# Reading the interface of a PasA minibinder

The target is the PasA protein from Atopomonas: MANEPYTRTNQKMYFAGLVLEQWRQSEAKPAPNQPALEQSLREAALFHLHGAALALGQEIASYYRLPIATADRVSSLVSKHNLEQHPGAELAELVEILYAEDSWLKALVTHYEALQRPVQPSALNKIDPAVQLIGRSSEQEDAAPLARETLSEWREQLKQLIMRLREGLNEW

The starting minibinder has 76 residues: GFDREQAERLKQRVEDALKTTTSSKIDNKLKRAYYRAYAAEIAGLSAGDDAPVAEYNADLDEIERRIDRVIAEARQ

Backbone model:
């Protein structure tokens, strides 16, 4: 019997790896459209990594036959409320990782969800309309885009988490 | 009642052991034991009047035995 979340987890991790490798290779010979290319790859990596995290949570919930196995958001599945209702080691680890103060998983989910919100006016564009913008510095730096290295680190963390949780399911 | 002190002691034992392990295999076994103790703590502290507290405390005893075995394995 096919385990759809298991297969989806693997596929999303594989797709994230493909995207990050394409990004890495593009850095050797930057194209004229490199910033747009990198943003496209950043968004694709976020989409696949978030999908893998969701699928992992669904895989665990399905293993225990929990009603939350059909949740379509990480925050709806991996929550302190659900852990209290369905105590289990795997969900406990996911909740602790997600709620940690400097959580890589929380950052991943937050950045992914930000892609789905309407475009916000940049704070950098709060300039008096009467003022000429000629000569404005290109050093606008209030928010840097996610680095490829950060997404690669999140992929590695997720890979280790997937392996550890799957091994636990087989032992107990 | 539920033996909260044992649950906290087991979690602390794992945290201390993780500081000295250099094996990813041992590391993963310790983390699994940690989260089983944590889940047992949640179940035992969230339990109602009819909760099987003795069963939850027995779970902690089994977790302790597993931690002992993993630490012994790490010293080999």
């Amino acid at each position: 019997m096919a385990n759809e979340p298991y297969t989806r987890t693997n596929q999303k991790m594989y797709f994230a790896g493909l995207v990050l490798e394409q990004w890495r290779q593009s850095e050797a010979k930057p194209a004229p459209n490199q910033p747009a290319l990198e943003q496209s790859l950043r968004e694709a990596a976020l989409f696949h990594l978030h999908g893998a995290a969701l699928a992992l949570g669904q895989e665990i919930a399905s293993y225990y036959r929990l009603p939350i196995a059909t949740a379509d958001r990480v925050s709806s599945l991996v929550s302190k409320h659900n852990l209290e209702q369905h105590p289990g080691a795997e969900l406990a680890e996911l909740v602790e990782i997600l709620y940690a103060e400097d959580s890589w998983l929380k950052a991943l989910v937050t950045h992914y969800e930000a892609l789905q919100r309407p475009v916000q006016p940049s704070a950098l564009n709060k300039i008096d309309p009467a003022v000429q913008l000629i000569g404005r510095s290109s050093e606008q730096e209030d928010a840097a885009p996610l680095a490829r290295e950060t997404l690669s680190e999140w992929r590695e963390q997720l890979k280790q988490l997937i392996m550890r949780l799957r091994e636990g399911l087989n032992e107990w | 009642g539920f033996d909260r002190e044992q649950a906290e002691r087991l979690k602390q034992r794992v945290e201390d052991a993780l500081k000295t392990t250099t094996s990813s295999k041992i590391d993963n076994k310790l983390k699994r034991a940690y989260y089983r103790a944590y889940a047992a703590e949640i179940a035992g502290l969230s339990a109602g009047d009819d909760a099987p507290v003795a069963e939850y405390n027995a779970d902690l005893d089994e977790i302790e035995r597993r931690i002992d075995r993993v630490i012994a394995e790490a010293r080999q």

The binder's second helix lies across a mostly helical site. On one side are target L83, the P87–G88 loop, A89, A92 and the acidic E90, E93 and E96. On the other are target R164, E167, G168, E171 and the terminal W172, which the binder's third helix also reaches.

All structures and binding effects here are computed, and none has been tested experimentally. Every substitution is in the binder, and each design is built from and compared with the current lead, initially the starting sequence.

## Design 1

What happens with R32Q, Y35F and D59E?

Result: A large predicted gain makes this the current lead, with all three substitutions carried forward.

Binder R32 forms salt bridges with target E167 and E171, whereas neutral Q32 hydrogen-bonds to E167 and the R164 backbone. F35 loses tyrosine's hydrogen bond to target E96 but still packs against A89, A92, E93 and E96. Position 59 stays off the interface.

Binder R36 also gains a salt bridge with target E90 and a hydrogen bond to the G168 backbone. This rearranged polar network may explain the gain, though no substitution is isolated.

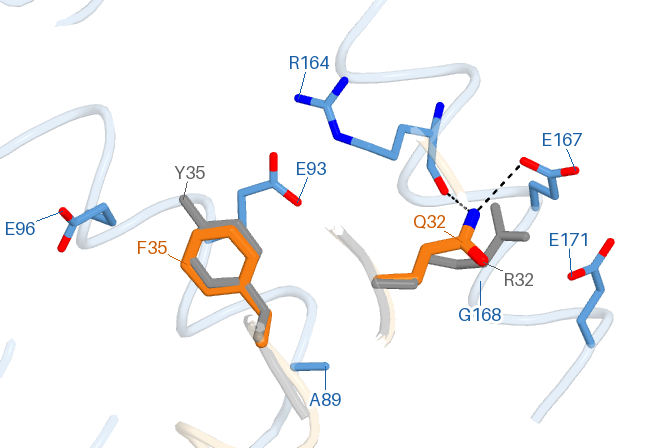
R32Q and Y35F near target E96, R164 and E167, with old side chains gray, new ones orange and target residues blue. Dashes in these pictures mark polar contacts in a single prediction; a bond that most other predictions lack is treated as absent in the text.

## Design 2

How do F35H, A39W and I42Y fare?

Result: They are predicted to diminish binding sharply.

No reliable pose emerges. In the current lead, binder A39 sits against target G88, and I42 against L83 and P87. Larger rings may crowd this loop, while histidine offers less nonpolar surface than F35.

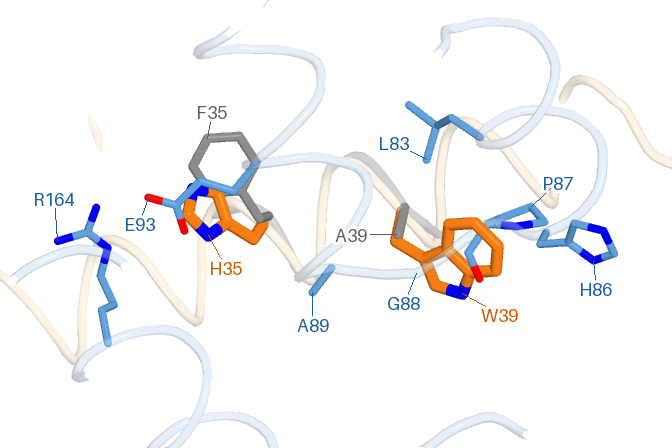
F35H and A39W, overlaid on the earlier pose, near target G88, A89 and E93.

## Design 3

What follows from E15D, Y38R and E62R?

Result: This is a clear predicted gain, and the current lead now includes all three.

Binder Y38 packs against target A92, which R38 only grazes. Positions 15 and 62 make no lasting target contact before or after. The contacts do not explain the gain, although added positive charge might suit this acidic site.

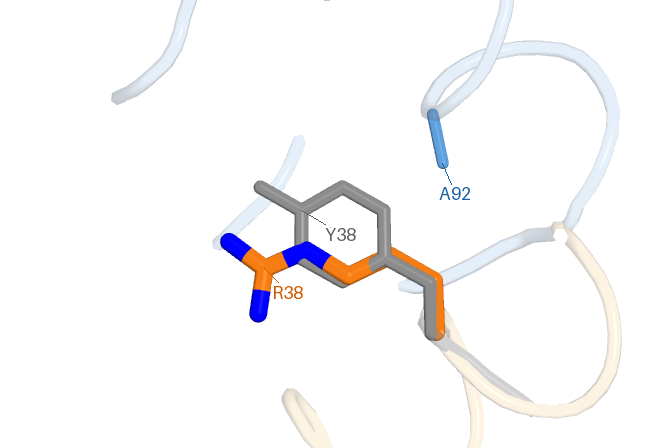
Y38R beside target A92.

## Design 4

What do N28D, F35Y and A39T do?

Result: The predicted loss is large.

Binder D28 trades a hydrogen bond to target R164 for a salt bridge, but lies near the like-charged E167. Y35 regains the bond to target E96. T39 adds packing on target P87 and hydrogen bonds to the G88 and A89 backbone. Charge repulsion or crowding at the loop may outweigh these additions.

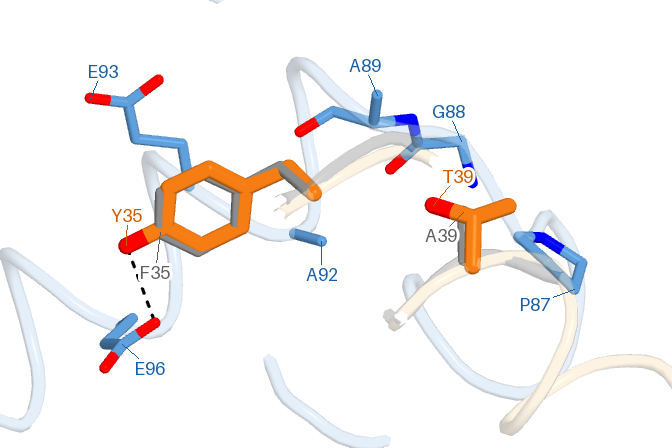
F35Y and A39T near target P87, G88, A89 and E96.

## Design 5

How do F35Y, R36K and A43R compare?

Result: Predicted binding is essentially unchanged, so the current lead stays.

Binder K36 keeps arginine's packing on target A89 and W172 but loses its bonds to E90 and G168. Y35 bonds to target E96, and R43 adds a backbone hydrogen bond while still touching target P87. These effects may cancel, or each may be small.

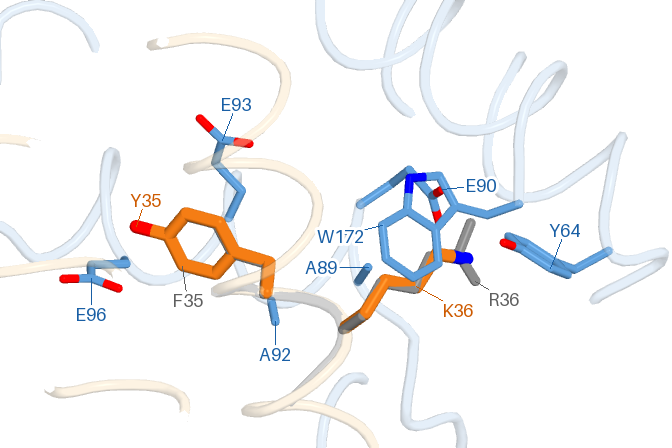
F35Y and R36K near target A89, E90, E96 and W172.

## Design 6

What comes of F35H, R36K and A39Q?

Result: A steep predicted loss follows.

The model cannot place the binder reliably. Since K36 is tolerated in design 5, the likelier causes are a more polar ring against target A89 and A92, or a longer side chain against target G88.

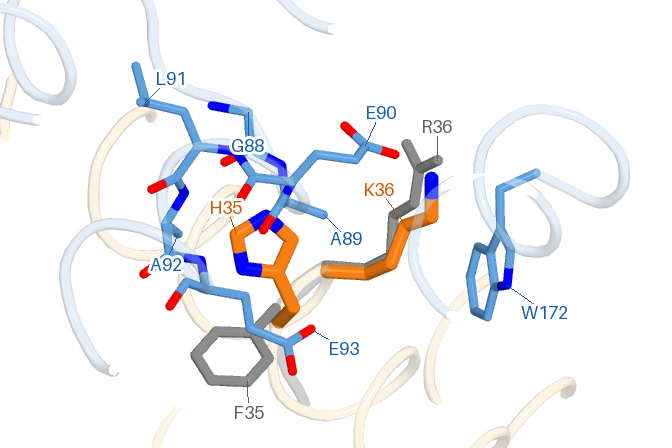
F35H and R36K, overlaid on the earlier pose, near target A89, E90 and W172.

## Design 7

Where do Q32N, A39R and I63F lead?

Result: They are predicted to diminish binding greatly.

The pose is uncertain. Asparagine may be too short to link target R164 and E167 as binder Q32 does. R39 adds bulk facing target G88, and F63 enlarges a side chain that already touches target W172.

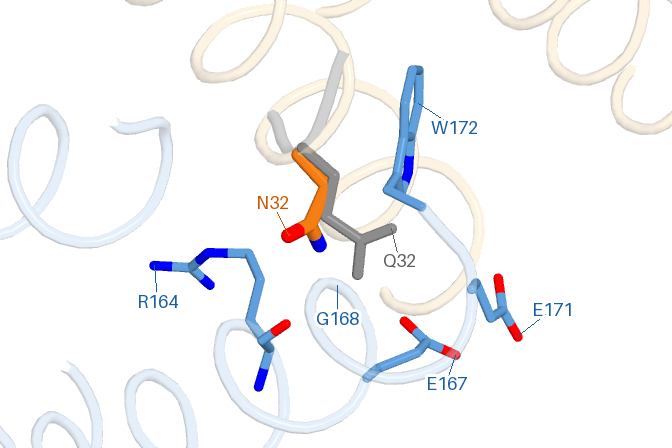
Q32N, overlaid on the earlier pose, near target R164, E167 and G168.

## Design 8

What is the effect of K31R, F35L and S46D?

Result: Predicted binding falls sharply.

No dependable pose is found. Binder R31 keeps a positive charge where K31 sits beside target R164, and leucine removes F35's flat ring. D46 puts an acid where serine brushes target E84. Lost packing or added repulsion could be responsible.

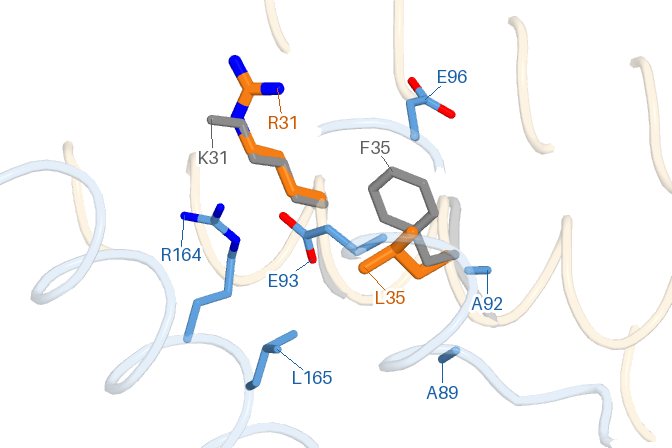
F35L and K31R, overlaid on the earlier pose, near target A92, E93 and R164.

## Design 9

What about K31E, F35N and I63A?

Result: The combination gives a large predicted loss.

Binder E31 could in principle attract target R164, but the model settles on no trustworthy pose. N35 and A63 both remove nonpolar surface, plausibly thinning the packing on target A89, A92 and W172.

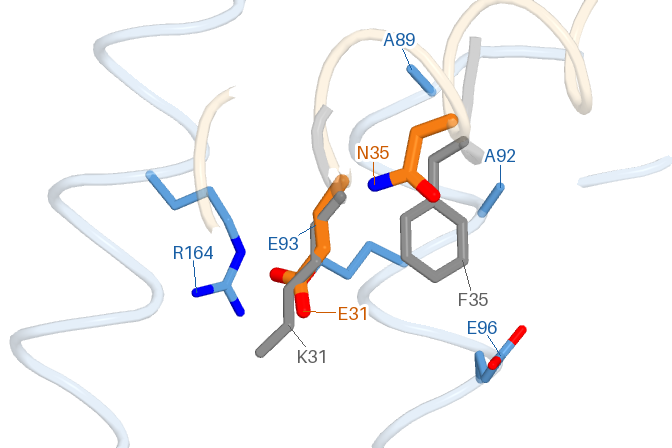
F35N and K31E, overlaid on the earlier pose, near target A89, A92 and R164.

## Design 10

How do S24P, Q32R and F35Y perform?

Result: They are predicted to diminish binding substantially.

Binder R32 recovers its salt bridges with target E167 and E171 in place of glutamine's hydrogen bonds, and Y35 bonds to E96. Binder I42 gains target E84, but A33 and I63 leave target W172, suggesting a less favorable fit. P24 makes no steady contact, though proline could disturb the second helix.

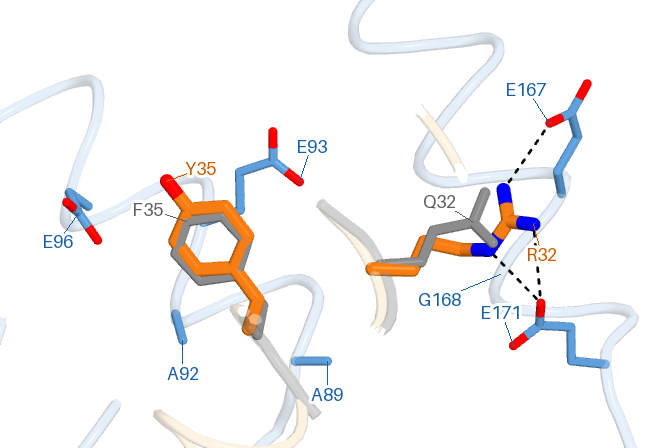
Q32R and F35Y near target E96, E167 and E171.

## Design 11

What do S46N, I63D and R66H bring?

Result: They bring a large predicted loss.

Binder N46, like serine, only skims target E84. D63 and H66 still touch target W172, and H66 adds E171. The contacts alone do not explain the loss, but replacing a hydrophobic residue with an acid and removing a positive charge may suit this aromatic, acidic corner poorly.

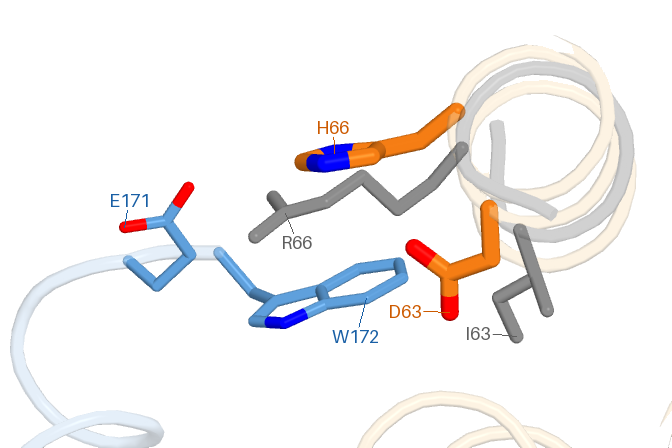
R66H and I63D beside target E171 and W172.

## Design 12

What happens with Q32N, F35L and A39D?

Result: Predicted binding drops steeply.

The binder's placement is unresolved. N32 shortens the reach toward target R164 and E167, L35 lacks a ring to cover target A89 and A92, and D39 puts a charge facing target G88. Any of these could contribute.

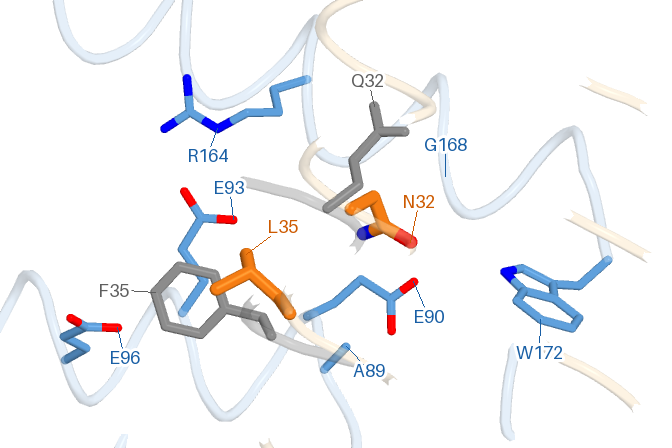
Q32N and F35L near target A89, E93 and R164.

## Design 13

How do Q32L, F35S and R66S turn out?

Result: The predicted loss is severe.

No convincing pose appears. Leucine cannot make binder Q32's side-chain hydrogen bonds, and the small serines probably give up packing against target A89, A92 and W172.

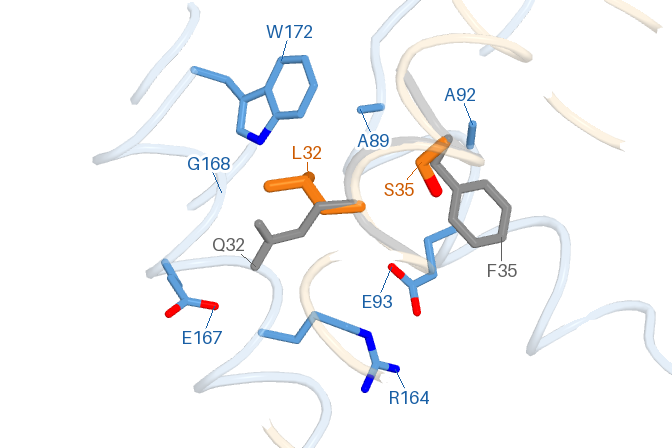
Q32L and F35S, overlaid on the earlier pose, near target A92, R164 and E167.

## Design 14

What follows from Q32Y, A33L and F35Y?

Result: These are predicted to diminish binding greatly.

Binder Y32 packs against target A89, G168 and W172 but lacks glutamine's hydrogen bonds. L33 keeps target W172, and Y35 bonds to E96. Binder N28 loses its bond to target R164, R36 leaves W172, and I42 shifts from P87 to E84 as A39 picks up P87. The added bulk may be displacing the helix.

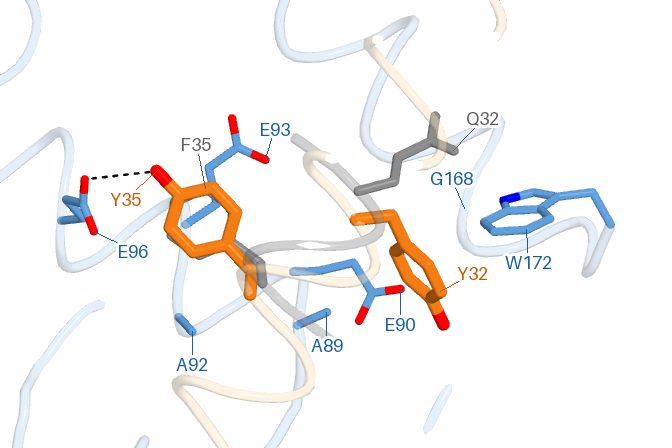
Q32Y and F35Y near target A89, E96, G168 and W172.

## Design 15

What is the effect of N28T, F35Y and S46G?

Result: There is a clear but more moderate predicted loss.

Binder T28 touches target R164 without asparagine's hydrogen bond. Binder Q32 loses its bond to target E167, and I63 leaves W172. G46 gives up a faint contact with target E84 and may loosen the helix. Y35's bond to target E96 apparently cannot compensate.

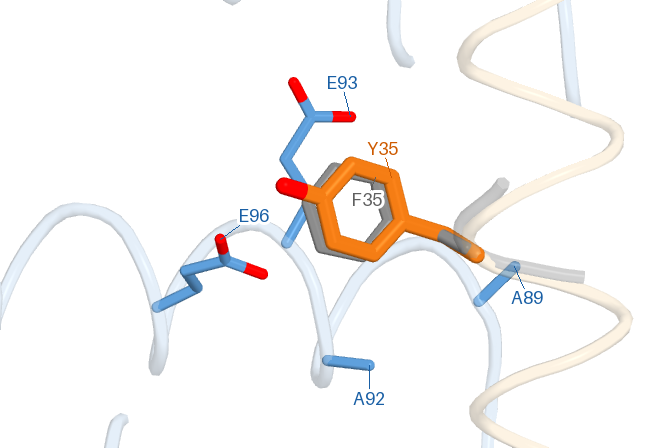
F35Y near target A89, A92, E93 and E96.

## Design 16

How do K31Q, A33M and A39Q fare?

Result: A large predicted loss leaves the current lead in place.

The pose is unreliable. Binder Q31 removes a like charge near target R164, but M33 and Q39 replace alanines lying against target W172 and G88, where room may be scarce.

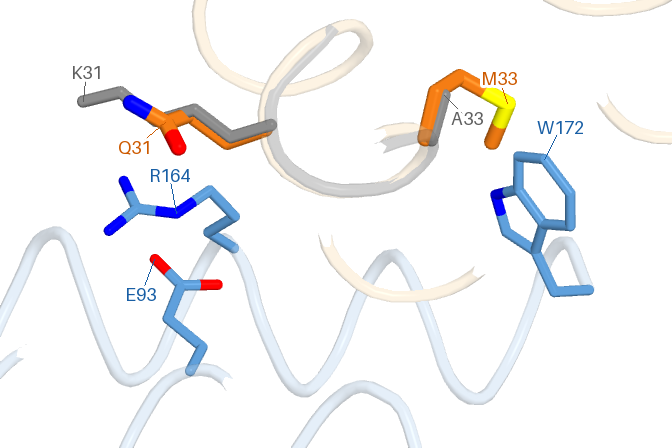
K31Q and A33M, overlaid on the earlier pose, near target R164 and W172.

## What this target wants from a binder

The best design overall is design 3, which carries E15D, R32Q, Y35F, Y38R, D59E and E62R. It has a confidently modeled interface and a large predicted gain over the start.

Its sequence is: GFDREQAERLKQRVDDALKTTTSSKIDNKLKQAYFRARAAEIAGLSAGDDAPVAEYNAELDRIERRIDRVIAEARQ

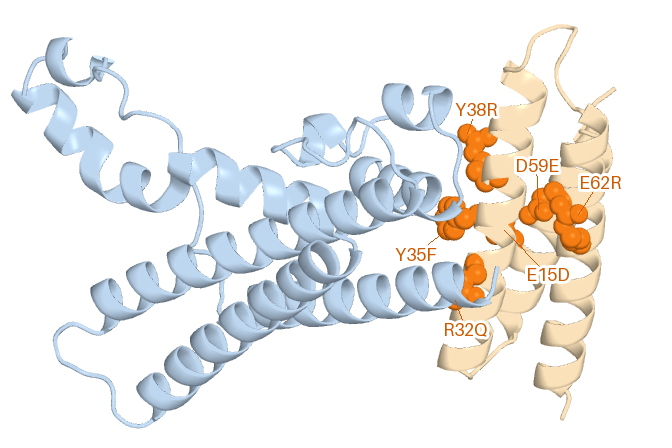
The final complex, with the target pale blue, the binder pale orange and side chains that differ from the start as orange spheres.

Because substitutions come in groups, preferences at single positions are inferences. The predictions favor neutral amides at binder positions 28 and 32, with asparagine bonding to target R164 and glutamine linking the R164 backbone to E167. They favor a six-membered aromatic ring at 35 over target A89 and A92: phenylalanine, though tyrosine can be tolerated. Binder R36 links target E90, G168 and W172, yet lysine can serve in one combination.

The models also favor a small residue at binder position 39, since every design that enlarges this alanine against target G88 shows a large predicted loss. Binder I42 and A43 cover target P87, while A33, I63 and R66 surround target W172.

The predictions argue against bulk at binder positions 33 and 39, histidine or nonaromatic residues at 35, replacing Q32, and adding acid beside target W172. An extra salt bridge or hydrogen bond does not by itself promise a predicted gain.